# A helical minibinder against the anti-adapter protein IraM

The target is IraM from Enterobacteriaceae, taken here as this sequence: MEWIVIDTVICSSSGITFSTVWNKIKLILWYQSDVFLPPGSTFTPINSGIIMNNKQIPLTIYNVTPFNKRFWYLIKNNKDCPGKSVKTKSICPNNQCMLTICPYGLYK

The starting design is a minibinder of 77 residues: GDLLEELKELFEELKRLYRENESSSSSSPSSQEKLKRFEPMFRFFNKLFDKIAKSGDEELIKEFIRIIRQEIDEFRN

The site on IraM has two adjoining parts. Strands present I16, F18, W30 and Y62, a largely nonpolar and aromatic surface. A helix adds the hydrophobic F71, L74 and I75, flanked by the polar R70 and N78. The binder meets this site mainly with its second and third helices.

All the complexes described here are computed, and the outcomes drawn from them are predictions, not measurements. Each candidate is made from the working design, the best design up to that point, and is compared with it.

## P40T and E71V

Together, P40T and E71V leave computed binding about level, and neither is kept. In the binder's second helix, threonine rests against target I16 and Y62 just as proline does. In the third, E71 only grazes target Y62 and N63, so little is given up when valine makes no lasting contact. Elsewhere the shifts run both ways: binder R37 gains a hydrogen bond to the backbone of target I61, for example, while binder E59 and L60 part from target R70.

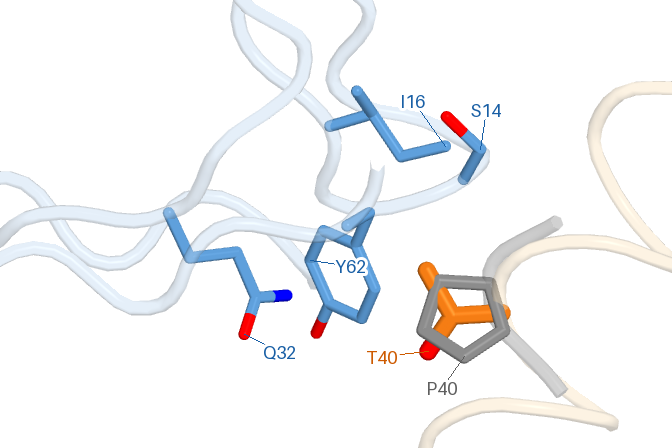
P40T is shown with the old side chain in gray, the new one in orange, and target I16, Q32 and Y62 in blue. Here and below, any dashes link polar atoms that lie close in one sampled model; the text counts only contacts that most of the models share.

## K47S

K47S is predicted to strengthen binding, and it enters the working design. The lysine, in the second helix, forms a salt bridge with target D80 and a hydrogen bond to the backbone of target N78. Serine gives up both and merely brushes target S13, while binder F64 comes into contact with target F71 and L74. The added nonpolar packing may outweigh the lost polar bonds, which must compete with water and restrain a flexible side chain.

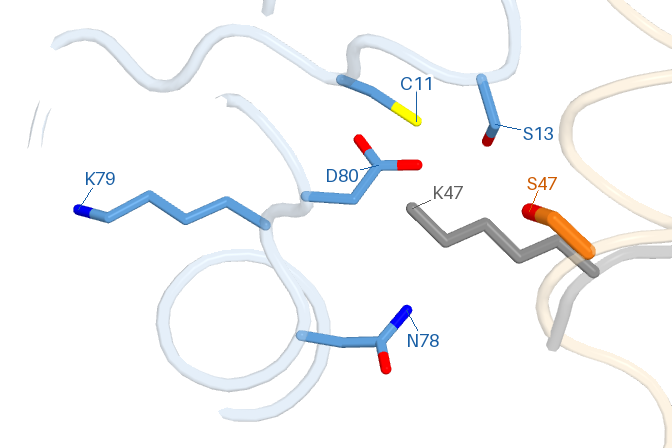
K47S is shown with target S13, N78, K79 and D80.

## P40A

With P40A the modelled interface improves, and the mutation is carried forward. Alanine keeps the contact with target I16 and lets go of target Y62, while binder L48 picks up packing against target L74, a contact also seen in the starting design. Alanine favors a helix and has the backbone NH that proline lacks, so it may offer a more regular helix as well as a compact fit against the strands.

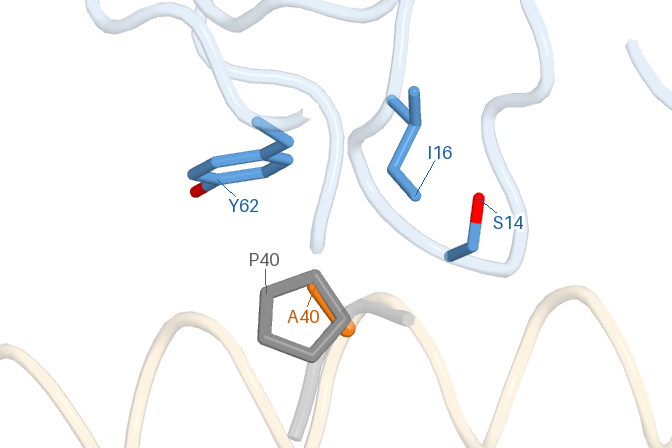
P40A appears beside target S14, I16 and Y62.

## L48S

L48S makes no appreciable difference to predicted binding, so leucine stays. From the second helix, leucine lies against target L74 and N78, whereas serine scarcely reaches N78. Binder R43 gains a hydrogen bond to target Q96. Either that bond compensates, or the leucine contributes less than its place in the interface suggests.

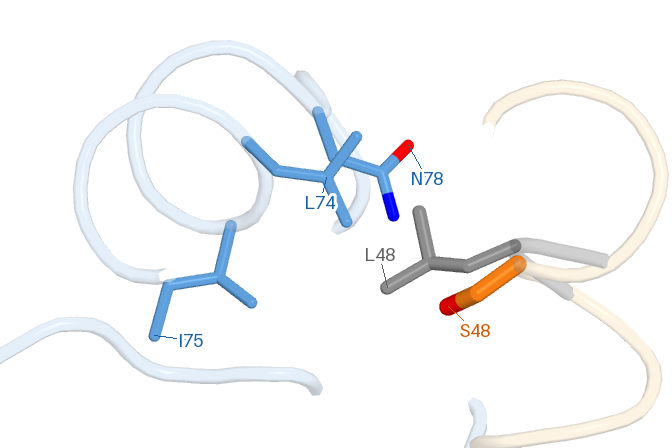
L48S is shown with target L74, I75 and N78.

## F44L

Computed binding goes down with F44L, and the candidate is set aside. Binder F44 projects from the second helix into both parts of the site, touching target C11, F18 and W30 on the strands and F71 and I75 on the helix. Leucine retains the strand contacts and adds target I16, but loses the helix. Hydrophobicity alone seems insufficient here, and the reach and flat face of the ring probably matter.

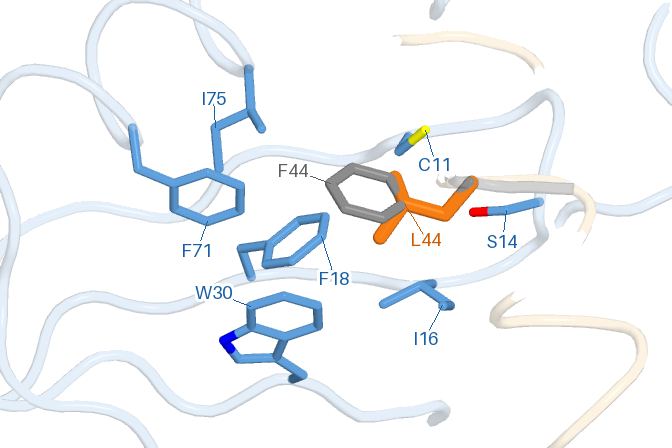
F44L is shown among target C11, I16, F18, W30, F71 and I75.

## A40E

The modelled interaction gets weaker with A40E, and alanine is retained. Glutamate makes more contacts, keeping target I16, adding target Y62, and hydrogen bonding to target Q32 and Y62. Binder R43 and S47 also gain hydrogen bonds, but binder K51 loses its bond to target N78 and binder F64 leaves target L74. The new bonds may not repay the cost of stripping water from a carboxylate next to a nonpolar surface.

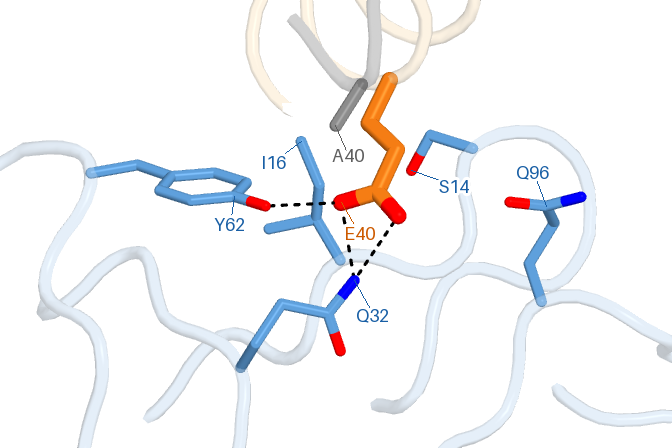
A40E appears with target I16, Q32, Y62 and Q96.

## D2R

D2R leaves the modelled interaction essentially unchanged and is not adopted. The position lies in a loop at the binder's amino terminus, where neither residue holds a contact with IraM. A charge reversal away from the site appears to matter little.

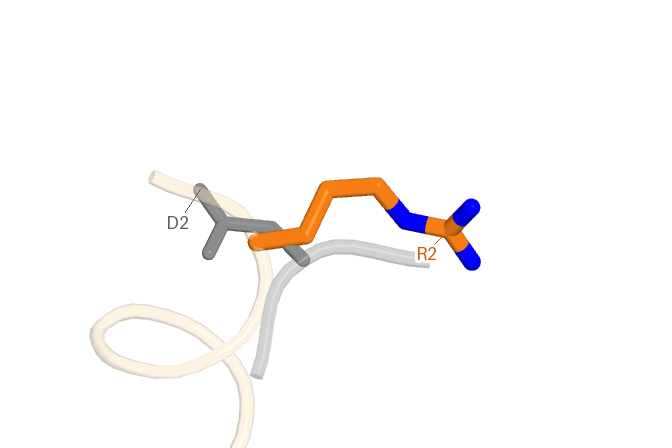
D2R is shown with no target residue near enough to draw.

## I52R

I52R is predicted to weaken binding greatly, and isoleucine stays. Both side chains reach target L74 from the second helix, but with arginine present, the neighboring binder K51 loses its packing against L74 and its hydrogen bond to target N78. A compact hydrocarbon is a natural partner for leucine. A long, charged side chain probably covers it poorly and unsettles the adjacent contacts.

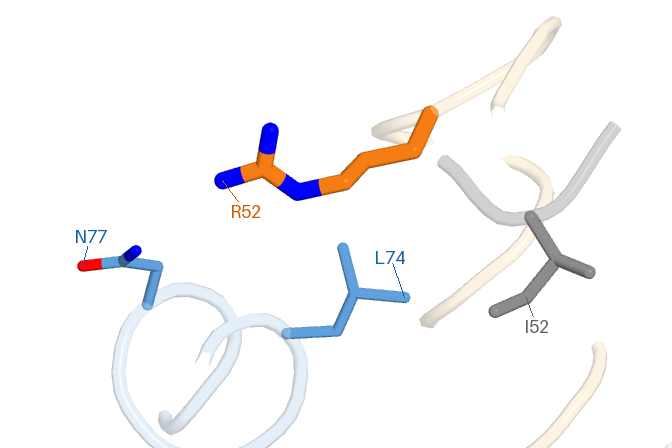
I52R is shown near target L74 and N77, with the old binder laid onto the new pose.

## R37V

The R37V candidate is inferior by the score and is dropped. Arginine, in the second helix, lies along target Y62 and donates a hydrogen bond to its backbone. Valine still touches the tyrosine, but its side chain has no donor. The missing bond is the likely cost, and a new contact between binder I67 and target F71 does not make up for it.

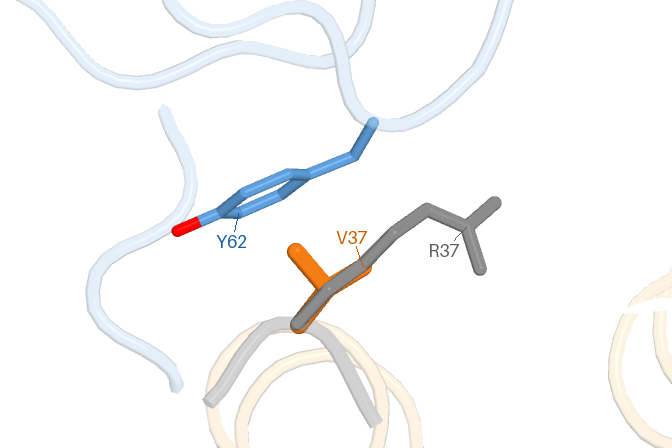
R37V appears next to target Y62.

## F45L

Predicted binding holds steady with F45L, which is not carried forward. The phenylalanine, in the second helix, touches target W30, while leucine has no persistent partner. Binder F64 also loses target F71 and L74 as binder I67 gains F71. The same substitution is costly one residue earlier, so these neighboring rings appear to have very unequal roles.

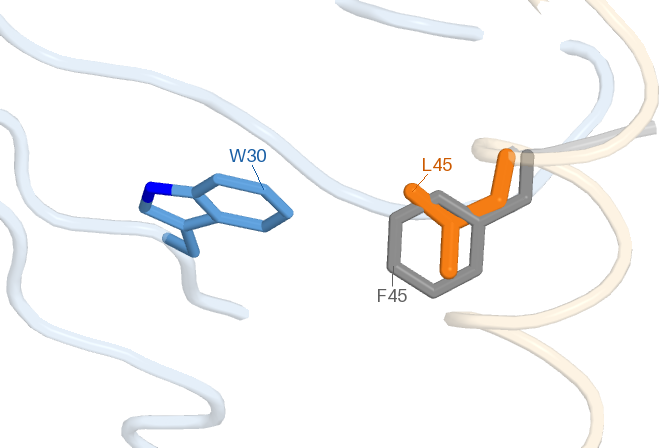
F45L is shown with target W30.

## F44V

With F44V the modelled interface deteriorates, and phenylalanine remains. Valine touches target I16, F18 and W30 but falls short of C11, F71 and I75. The surroundings rearrange too: binder S47 replaces K51 in bonding to target N78, binder L48 replaces F64 against target F71, and binder I52 loses target L74. As with leucine, the probable fault is a failure to span the strands and the helix.

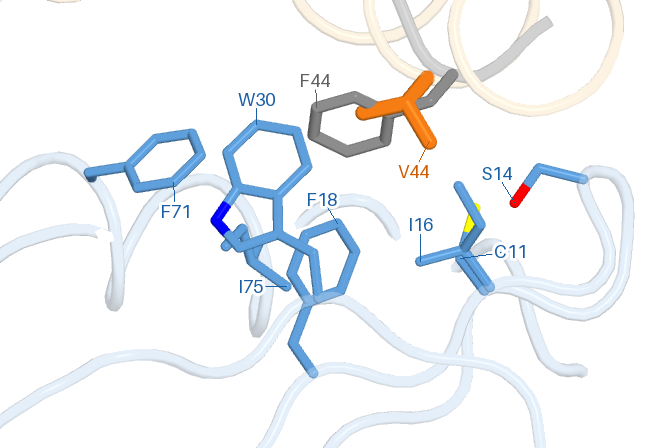
F44V is shown among target C11, I16, F18, W30, F71 and I75.

## L60V and F64W

Pairing L60V with F64W lowers computed binding, and both are discarded. In the binder's third helix, L60 touches target R70, F71 and L74, of which valine keeps only R70. Tryptophan at position 64 keeps target F71 but not L74. Binder F44 also loses target F71, and binder K51 loses target L74 and its bond to N78, although binder R43 and S47 gain contacts. Poorer coverage of the target helix is a plausible cause, but the effects of the two mutations cannot be separated.

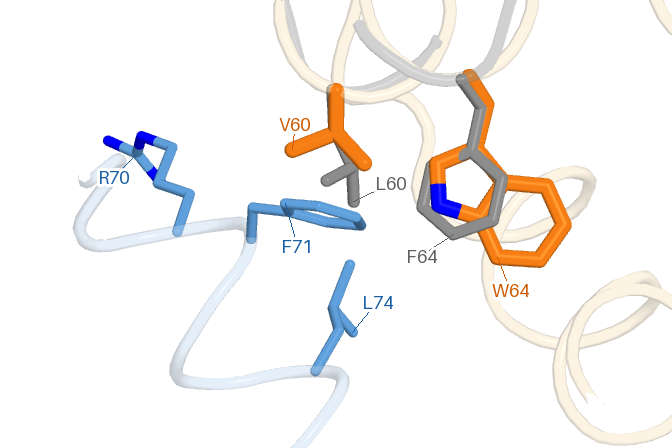
L60V and F64W appear with target R70, F71 and L74.

## R37K and I67L

The modelled interaction gets stronger with R37K and I67L, and both join the working design. Lysine preserves the packing against target Y62 and the hydrogen bond to its backbone. In the third helix, leucine meets target W30 as isoleucine does. The partners are the same before and after, so the contacts do not explain the gain, and neither mutation can be credited alone.

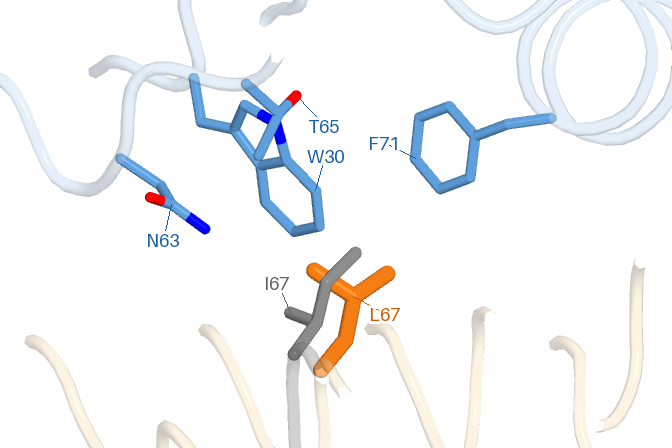
I67L is shown with target W30, N63, T65 and F71.

## S27G and N77Q

A candidate carrying S27G and N77Q is about equal by the score, and the working design stands. Both binder positions lie in loop regions, the latter at the carboxyl terminus. Neither engages IraM steadily before or after mutation, which fits the neutral result.

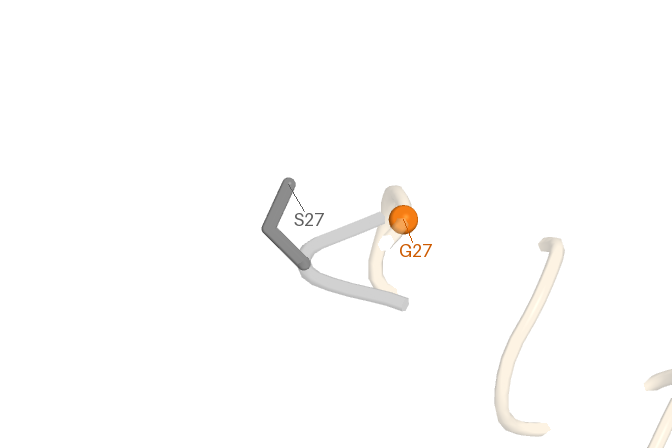
S27G is shown without target residues, as none lies close enough.

## L48M

L48M has little effect on computed binding and is not kept. Methionine maintains the contacts with target L74 and N78 and extends to target I75. Since serine, leucine and methionine all fare similarly, the amount of packing at this position does not seem to limit the design.

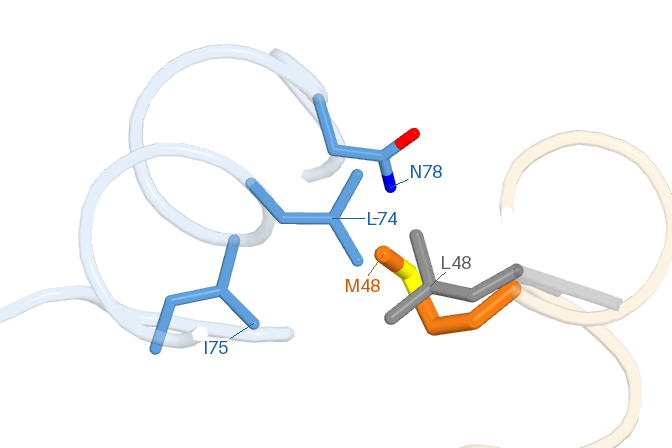
L48M appears beside target L74, I75 and N78.

## K36Q and F44Y

Computed binding falls sharply with K36Q and F44Y, and the pair is rejected. In the second helix, K36 only skims target Q32 and Y62, and glutamine makes no lasting contact. Tyrosine at position 44 keeps target C11, F18 and W30 and adds S14 and I16, but loses F71 and I75. Among other shifts, binder F64 separates from target F71 and L74.

The tyrosine is the likelier cause, because a hydroxyl is costly to bury in a nonpolar pocket and could displace the ring. The same target helix contacts are lost with leucine and valine at this position. Still, no candidate isolates F44Y, and K36Q may contribute.

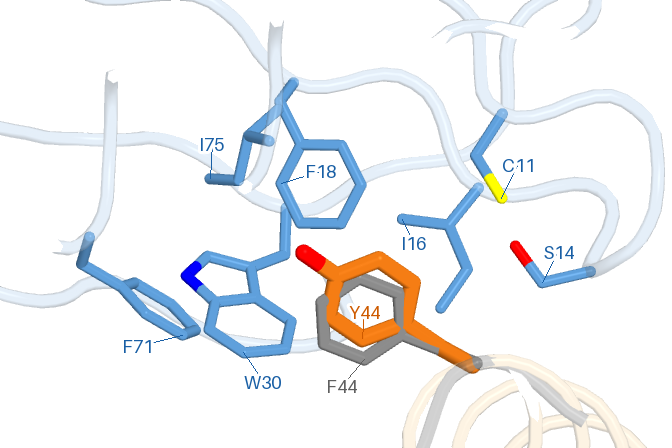
F44Y is shown among target C11, S14, I16, F18, W30, F71 and I75.

## S55T

The modelled interface is neither better nor worse with S55T, so serine stays. Neither side chain has a steady target partner from this position late in the second helix. Binder L60 gains a contact with target F71, without evident benefit.

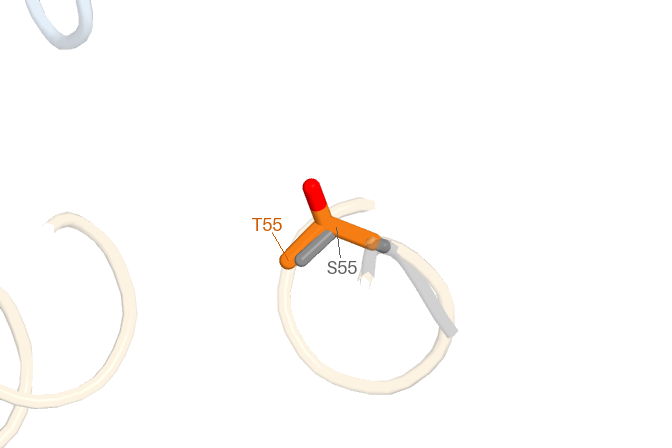
S55T is shown with no target residue within drawing distance.

## E39R

E39R is predicted to leave binding much as it is, and it is not adopted. Although position 39 adjoins interface residues of the second helix, neither glutamate nor arginine settles against IraM, which probably explains why either charge is tolerated.

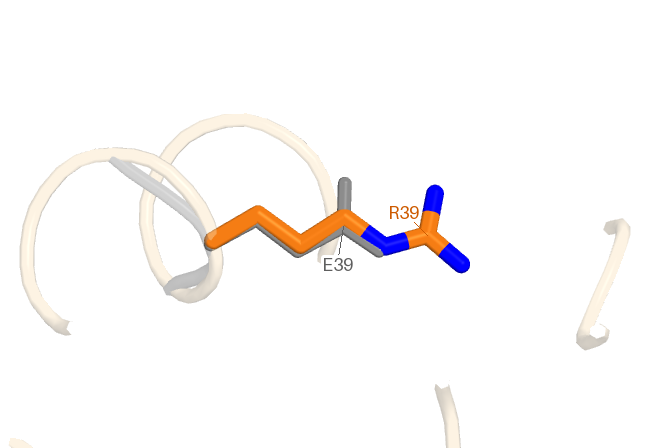
E39R appears alone, with no target residue close enough to include.

## The design with R37K, P40A, K47S and I67L

The best design overall carries R37K, P40A, K47S and I67L. Its predicted binding is far stronger than that of the starting design, and its interface is modelled with confidence.

Its sequence is: GDLLEELKELFEELKRLYRENESSSSSSPSSQEKLKKFEAMFRFFNSLFDKIAKSGDEELIKEFIRLIRQEIDEFRN

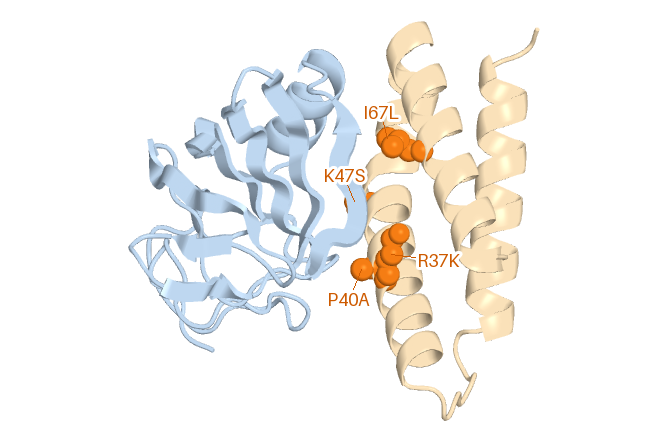
The whole final complex is shown with IraM in pale blue, the binder in pale orange, and the side chains that differ from the start as orange spheres.

## What IraM asks of a binder

The predictions favor a nonpolar core that joins the two parts of the site. Its center is phenylalanine at binder position 44, reaching from target C11, F18 and W30 across to F71 and I75. Binder M41 and L67 cover target W30, while binder I52, L60 and F64 gather around target L74. Small, helix-forming alanine is the preferred residue tried at position 40, opposite target I16.

Around that core, the models favor selected polar contacts. Binder position 37 suits a long hydrogen bond donor that reaches the backbone of target Y62. Binder K51 bonds to target N78, a link missing from several inferior candidates, and binder D57 forms a salt bridge with target R70, although neither binder residue is tested directly. At position 47, serine is preferred to a salt-bridging lysine. Positions 45 and 48 tolerate the substitutions tried, and mutations confined to positions outside the interface bring no gain.

The predictions argue against smaller aliphatic residues at position 44, and probably against tyrosine there. They also disfavor glutamate at 40, valine at 37, the combination of valine at 60 with tryptophan at 64, and especially arginine at 52. On this surface, well-fitted nonpolar side chains are expected to serve better than charges or extra hydrogen bonds pressed into the core.